# Tuning an antibody Fv against a glycoside hydrolase

The target was a glycoside hydrolase from Ichthyobacterium seriolicida, possibly a single domain of it.

Target sequence: MVAGFIAFSCSKADENLQITSFKFEKENDTNKAEATTLKADAEGKINHEDGTITVTVDAKAVTALAPTIKLAKGATVSPASGTAKDFSAATGVDYTVTSDGKTKKYTVKVTKKS

Starting Fv, numbered sequentially along each chain: VH: QVQLVQSGAEVKKPGSSVKVSCKASGGTLSVYRVSWVRQAPGQGLEWMGWIIHKLGLKNYAQKFQGRVIITADESSNTAYMELNSLKSEDTAVYYCAKIRNDGFDTGLSEEEKNKEIWGQGTMVTVSS VL: DIVLTQTPLSLPVSLGDQASISCRSSQSLVDYNGNTHLHWYLQKPGQSPKLLIYKASNRYSGVPDRFSGSGSGTDFTLKISRVEAEDLGVYFCSQHPFLRDSTFGAGTKLELK

This is the structural model for those sequences.
Amino acid sequence: MVAGFIAFSCSKADENLQITSFKFEKENDTNKAEATTLKADAEGKINHEDGTITVTVDAKAVTALAPTIKLAKGATVSPASGTAKDFSAATGVDYTVTSDGKTKKYTVKVTKKS
Amino acid sequence: QVQLVQSGAEVKKPGSSVKVSCKASGGTLSVYRVSWVRQAPGQGLEWMGWIIHKLGLKNYAQKFQGRVIITADESSNTAYMELNSLKSEDTAVYYCAKIRNDGFDTGLSEEEKNKEIWGQGTMVTVSS
Amino acid sequence: DIVLTQTPLSLPVSLGDQASISCRSSQSLVDYNGNTHLHWYLQKPGQSPKLLIYKASNRYSGVPDRFSGSGSGTDFTLKISRVEAEDLGVYFCSQHPFLRDSTFGAGTKLELK
Repeated sequence: MVAGFIAFSCSKADENLQITSFKFEKENDTNKAEATTLKADAEGKINHEDGTITVTVDAKAVTALAPTIKLAKGATVSPASGTAKDFSAATGVDYTVTSDGKTKKYTVKVTKKS
Repeated sequence: QVQLVQSGAEVKKPGSSVKVSCKASGGTLSVYRVSWVRQAPGQGLEWMGWIIHKLGLKNYAQKFQGRVIITADESSNTAYMELNSLKSEDTAVYYCAKIRNDGFDTGLSEEEKNKEIWGQGTMVTVSS
Repeated sequence: DIVLTQTPLSLPVSLGDQASISCRSSQSLVDYNGNTHLHWYLQKPGQSPKLLIYKASNRYSGVPDRFSGSGSGTDFTLKISRVEAEDLGVYFCSQHPFLRDSTFGAGTKLELK
């Protein structure tokens, strides 16, 4: 009896709330700025199960980075793609995806390459 | 209520430098986009540059590149604009302003992000 | 750099008149999200500039509803439906892009005939 309830609670809403790509592009004006000096594009590793994104960057500093974010169709994210933000906190930076009145949080942790 | 209070008027000789201060009260200056704008007597507004200290971001108008230094000191909650190699045409009122943070996230609420606040202005006179 | 061209540079009026000021940008001020980054300021004699209209058409807090802004792309207009004595002064359009130079128009002096 119960299998149908489990299936209806999980699959399609979760997919509509996903960040599908998170990266810092070298040519973005924030990432290129003297304060940041991002030396190469950096792609995030996304764990959809626990909502974590880890990114290693080769940059002068991580106090001003702007990501390029791709989402499932119809979703939005806050902060928005391209918004400059301080990523230096060890606890990470939260991004909230919204679709059809539902939300999912991702926490982005940035590690500066030594 | 956030206020920006600027240092007093200055009289300078050509070739010298001036450093104008802009102290915030009722808010945290380092999370604001602080812009510097000047106005020569009888003339329009001329943008000089801005700073967002928390993000380490600055931008200087091309005309002033190499002569202007914009900084902030978090402990004193004060921004500074220094203009070097002064000429008589640098005679103006210099303003600091907290302007909109569109495209930047420094932790301000949407209401605070959108507020705009101007300092009272600082007259700098350059004469021999 | 983006150039903002204001017309007229001087606008003589009588109190109670409707006033209209134009600002033209050398480039579109609309971002990819559709937001328009054109703002209007009033500077009264001896005072700092004060924000009137942000993002082309939004009245800033405390600004009377006789002020309205319109336009998109490169052509913008500020209108005052009935000029009052407190509205006299110099009007500037401005743009404050993300990480590019901010600019101001040359100003329009609204003054009594």

All structures and binding outcomes here were predicted by computer, not measured.

## The heavy-chain loops and target A84 to D86

Round 1 combined heavy-chain L55R and D105W. L55 lay against target A84, K85 and D86, while D105 shared a backbone hydrogen bond with A84 and both packed against and salt-bridged K85. Predicted effect on binding: sharply downward. The variant had no reliable placement on the target. Losing the charge pair and adding a positive side chain near K85 could both have hurt.

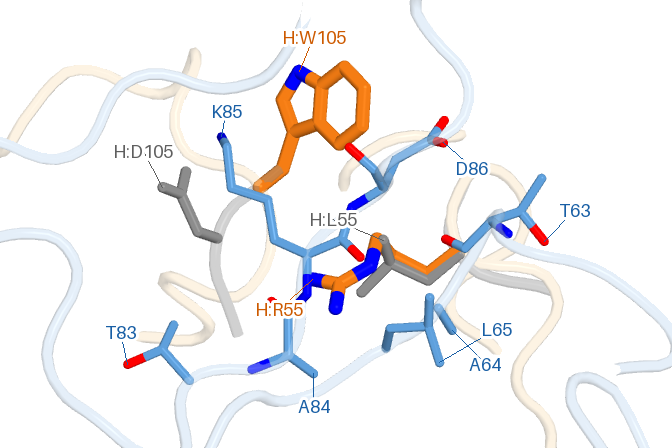
Heavy-chain L55R and D105W overlaid on the earlier pose near target A84, K85 and D86, with old side chains gray, new ones orange and target residues blue. Only one of the repeated predictions is pictured each time, with dashes for its possible hydrogen bonds; the text goes by what most predictions agree on, which may be fewer bonds.

Round 2 tried heavy-chain L55Q with light-chain F98H. Both original side chains rested on target A84. With this pair, predicted affinity fell steeply, and no dependable complex emerged. An alanine offers only a methyl side chain, so more polar neighbours probably suited it poorly.

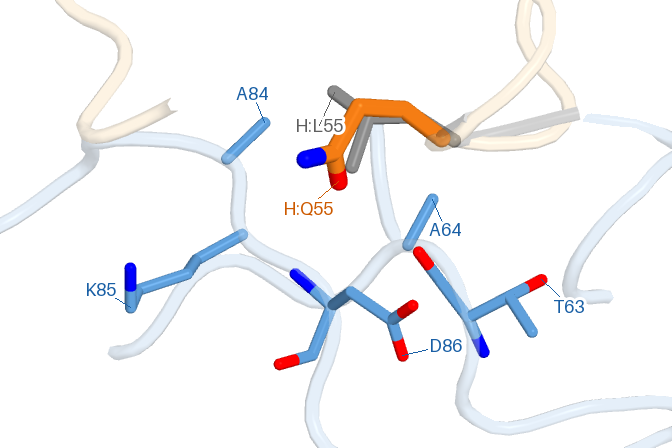
Heavy-chain L55Q overlaid on the earlier pose beside target A84, K85 and D86.

Round 3 paired heavy-chain G56M and D105T, replacing a glycine that grazed target A35 and the aspartate paired with target K85. As far as predicted binding went, this was highly detrimental. The binding geometry became uncertain. Threonine cannot form the salt bridge, and methionine may have crowded CDR-H2.

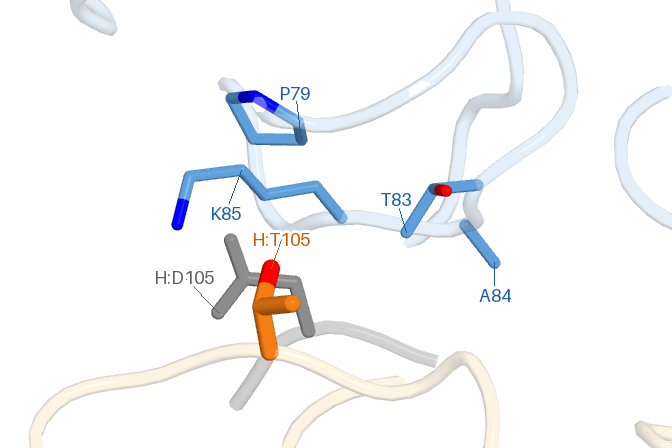
Heavy-chain D105T overlaid on the earlier pose near target T83, A84 and K85.

## Light-chain CDR-L2 and CDR-L3

Round 4 introduced light-chain Y60D and P97R, at positions without stable target contact. With these substitutions, predicted binding improved, and the variant replaced the starting design as the incumbent. Neither new residue made stable contact either, so the contacts did not explain the gain. Removing the proline might have let the adjacent light-chain F98, L99 and R100 settle better, but the two substitutions were never separated.

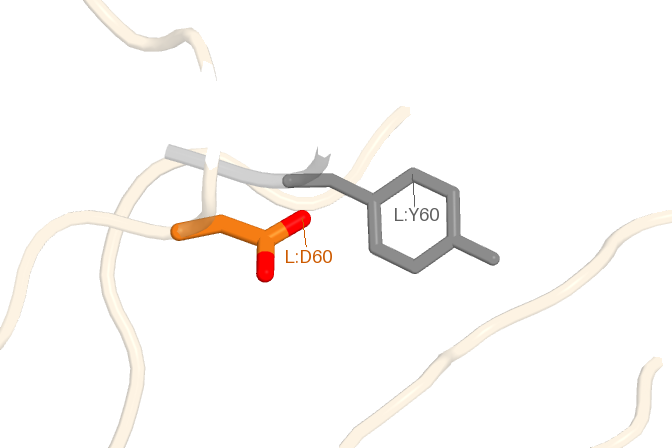
Light-chain Y60D, with no target residue near enough to show.

## CDR-H3 and its neighbouring loops

Round 5 made heavy-chain K54S and G103S on the new incumbent. K54 brushed target D86, and G103 shared a backbone hydrogen bond with target A84. Direction of predicted binding: steeply downward. No trustworthy pose remained. Serine can make the same backbone bond in principle, so any harm at 103 more likely came from crowding or an altered loop shape.

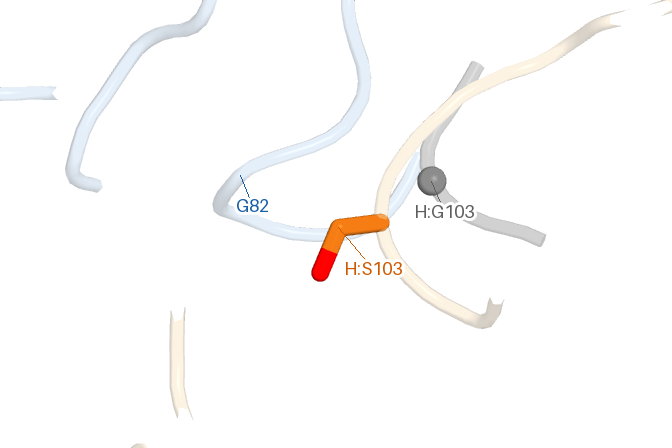
Heavy-chain G103S with target G82.

Round 6 tested heavy-chain I99L and T106S, neither position being in steady contact with the target. With both in place, computed affinity fell far below the incumbent's. The replacements also lacked steady contacts, leaving the loss unexplained. One possibility is that even conservative changes disturbed how CDR-H3 was held.

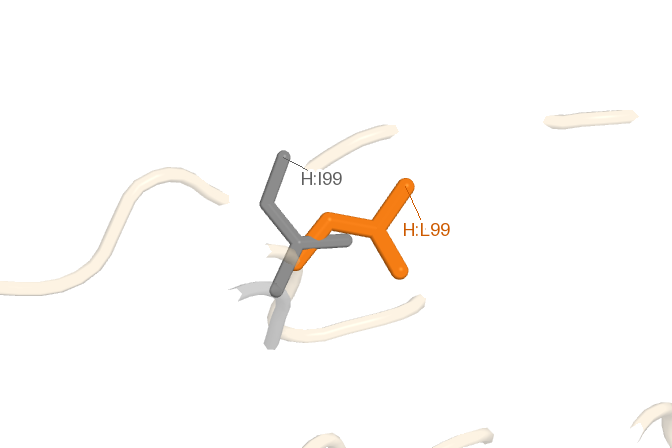
Heavy-chain I99L, with the old binder overlaid on the new pose and no target residue in range.

Round 7 joined heavy-chain L55G to light-chain F98L. The leucine had covered target A84 to D86, and the phenylalanine had leaned on A84. For modelled binding, the combination was strongly detrimental. The Fv could not be placed with confidence. Both substitutions removed nonpolar bulk, plausibly leaving this stretch of target loop poorly covered.

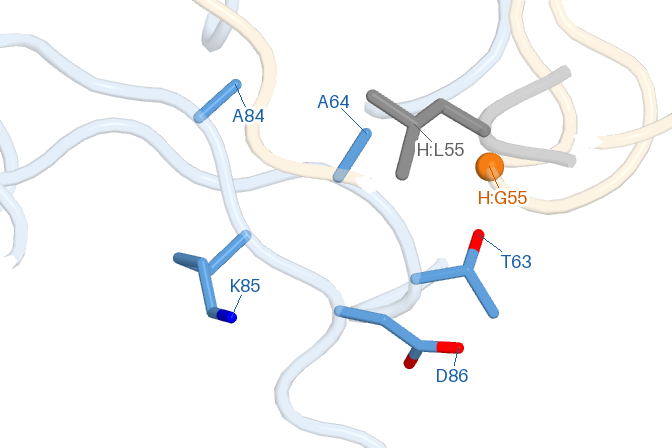
Heavy-chain L55G near target A64, A84, K85 and D86.

Round 8 combined heavy-chain G103S with light-chain R100N, altering the glycine bonded to target A84 and the arginine salt-bridged to target D29. With these changes, predicted binding weakened greatly, and the pose was unresolved. Asparagine is short and neutral, a poor stand-in for arginine, although G103S could also have accounted for the loss.

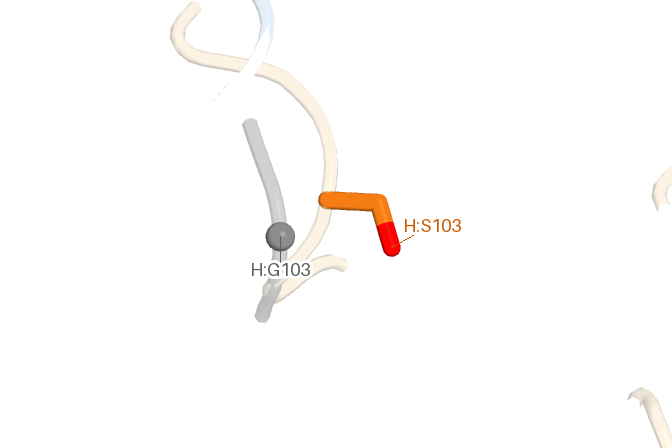
Heavy-chain G103S, with no target residue close enough to draw.

Round 9 brought heavy-chain L57V and D105V. L57 sat against target A64, and D105 engaged target A84 and K85. The predicted trend in binding: far downward. No convincing arrangement was found. Valine may have been too short to reach A64, and like tryptophan and threonine at 105, it offered K85 no negative charge.

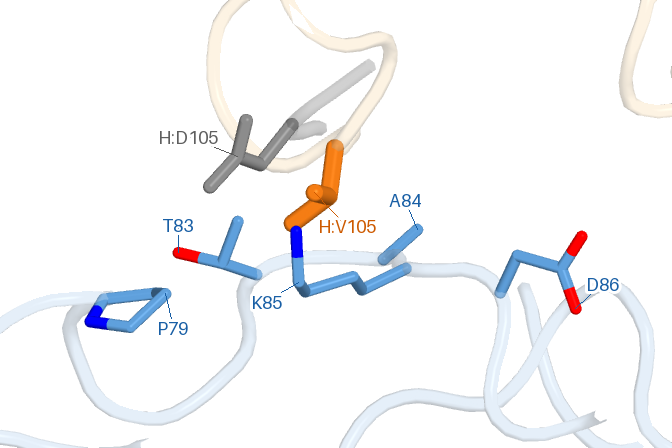
Heavy-chain D105V overlaid on the earlier pose near target A84, K85 and D86.

Round 10 added a methyl group at two sites through heavy-chain G56A and G103A. G56 skimmed target A35, while G103 bonded to the backbone of target A84. With the two alanines, expected affinity dropped sharply, and the new contacts could not be assigned. Glycine fits tight spaces and adopts backbone angles that other residues resist, and at least one site probably depended on that.

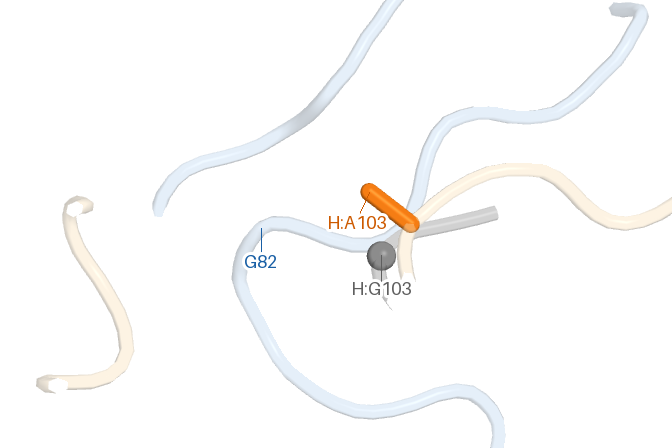
Heavy-chain G103A with target G82.

## Light-chain CDR-L1 and target A80 to T83

Round 11 made light-chain N33F and A56V. N33 only grazed target A80 and S81, and A56 had no lasting contact. As far as predicted binding went, the pair was beneficial, and both joined the incumbent. F33 packed along target S81, G82 and T83, while V56 still made no steady contact. Small residues leave a loop's backbone exposed, giving a flat ring somewhere to lie. That made F33 the likelier contributor, though it was not tested alone.

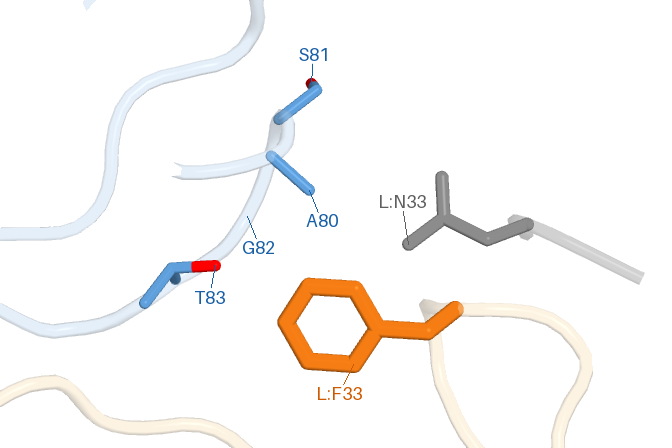
Light-chain N33F beside target A80, S81, G82 and T83.

Round 12 tried heavy-chain L55S and light-chain Y32S. In this incumbent, L55 rested on target K85 and D86, and Y32 lay over target G82. With two serines, modelled binding weakened severely, leaving no credible pose. Such small polar side chains presumably could not replace the packing surface of a leucine or an aromatic ring.

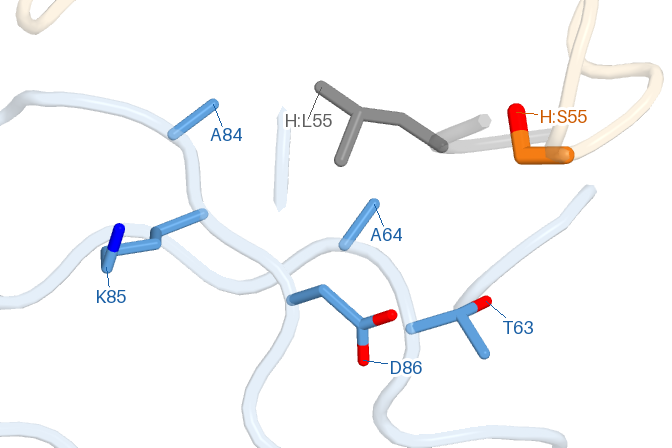
Heavy-chain L55S overlaid on the earlier pose near target A84, K85 and D86.

## CDR-H2 and the residues around target A84

Round 13 paired heavy-chain L55I and G56L, changing the leucine on target K85 and D86 and the glycine at the edge of target A35. Predicted direction for binding: strongly downward. The placement was again unreliable. Isoleucine kept the hydrophobic character, so its branching near the backbone, the added bulk at 56, or both may have been responsible.

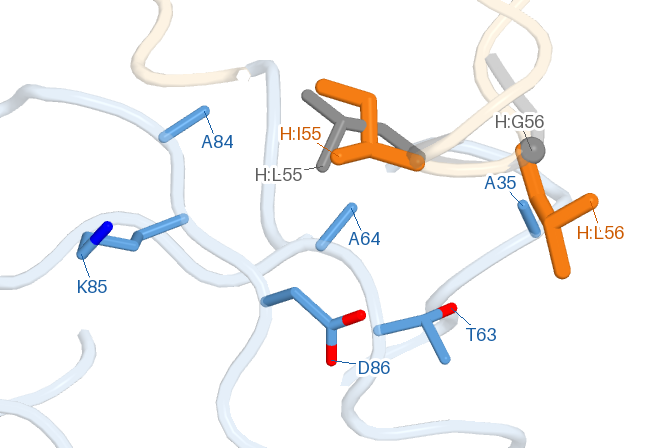
Heavy-chain L55I and G56L near target A35, A64, K85 and D86.

Round 14 tested heavy-chain L57S and G103A, at the contacts with target A64 and A84 respectively. With this pair, computed affinity fell a long way, and no clear binding mode survived. Serine probably gave up the nonpolar contact with A64. The result also fitted a need for glycine at 103, since every variant lacking it fared badly.

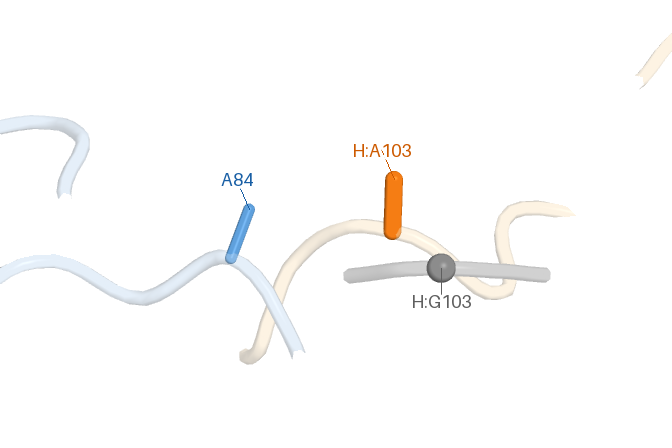
Heavy-chain G103A overlaid on the earlier pose beside target A84.

Round 15 combined heavy-chain F104Y and light-chain F98Y, adding a hydroxyl to each phenylalanine on target A84. For predicted binding, this was very detrimental, and the incumbent stayed. Heavy-chain Y104 still packed against A84, but light-chain Y98 merely brushed target G82. The incumbent's salt bridge between heavy-chain K54 and target D86 also disappeared. A hydroxyl that was hard to accommodate may have shifted the wider interface.

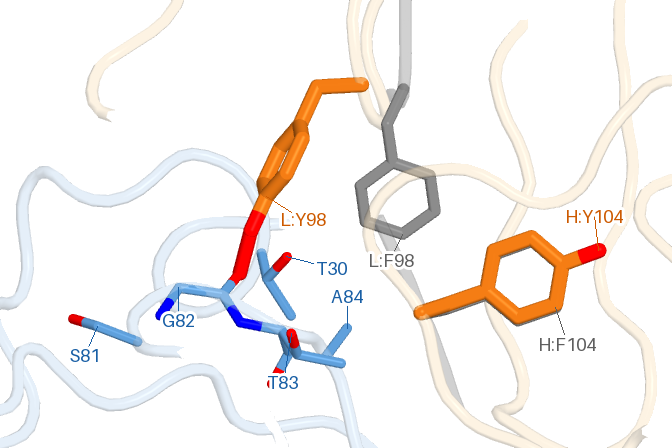
Light-chain F98Y and heavy-chain F104Y near target T30, G82 and A84.

## The interface as a whole

The best design came from round 11 and carried light-chain N33F, A56V, Y60D and P97R, with the heavy chain unchanged. It was predicted to bind far better than the start, with moderate confidence in the modelled interface.

Final sequence: VH: QVQLVQSGAEVKKPGSSVKVSCKASGGTLSVYRVSWVRQAPGQGLEWMGWIIHKLGLKNYAQKFQGRVIITADESSNTAYMELNSLKSEDTAVYYCAKIRNDGFDTGLSEEEKNKEIWGQGTMVTVSS VL: DIVLTQTPLSLPVSLGDQASISCRSSQSLVDYFGNTHLHWYLQKPGQSPKLLIYKVSNRDSGVPDRFSGSGSGTDFTLKISRVEAEDLGVYFCSQHRFLRDSTFGAGTKLELK

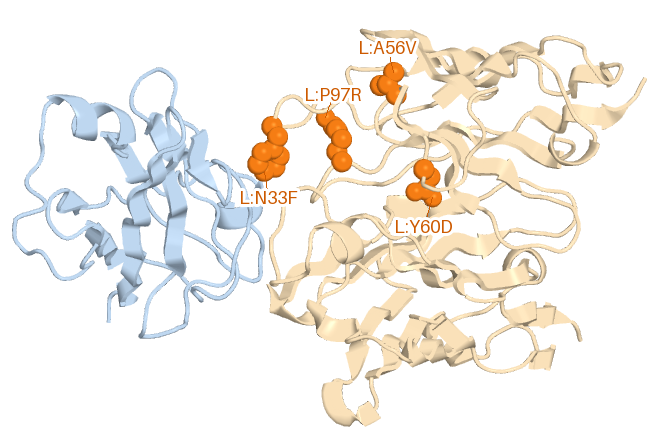
The final complex, with the target pale blue, the binder pale orange and side chains that differ from the start as orange spheres.

The predictions favored a binder that gripped the target loop from S81 to D86, although paired substitutions left each residue's role an inference. On the heavy chain, that meant G103 and D105 hydrogen-bonding to the backbone of target A84, with F104 packed against that alanine. It also meant complementary charges, heavy-chain D105 for target K85 and K54 for target D86, plus leucines at 55 and 57 to cover target K85, D86 and A64.

On the light chain, they favored aromatic rings at 32 and 33 over target S81 to T83, and phenylalanine at 98 on target A84. Nonpolar L99 against target D29 and T30, and positive R100 paired with D29, completed the site.

They argued against replacing heavy-chain G56 or G103, removing the salt bridges, and making the packing residues smaller or more polar. Even mild changes flanking the CDR-H3 contacts looked risky. The favored course was to preserve that centre and add packing at its lightly touched light-chain edge.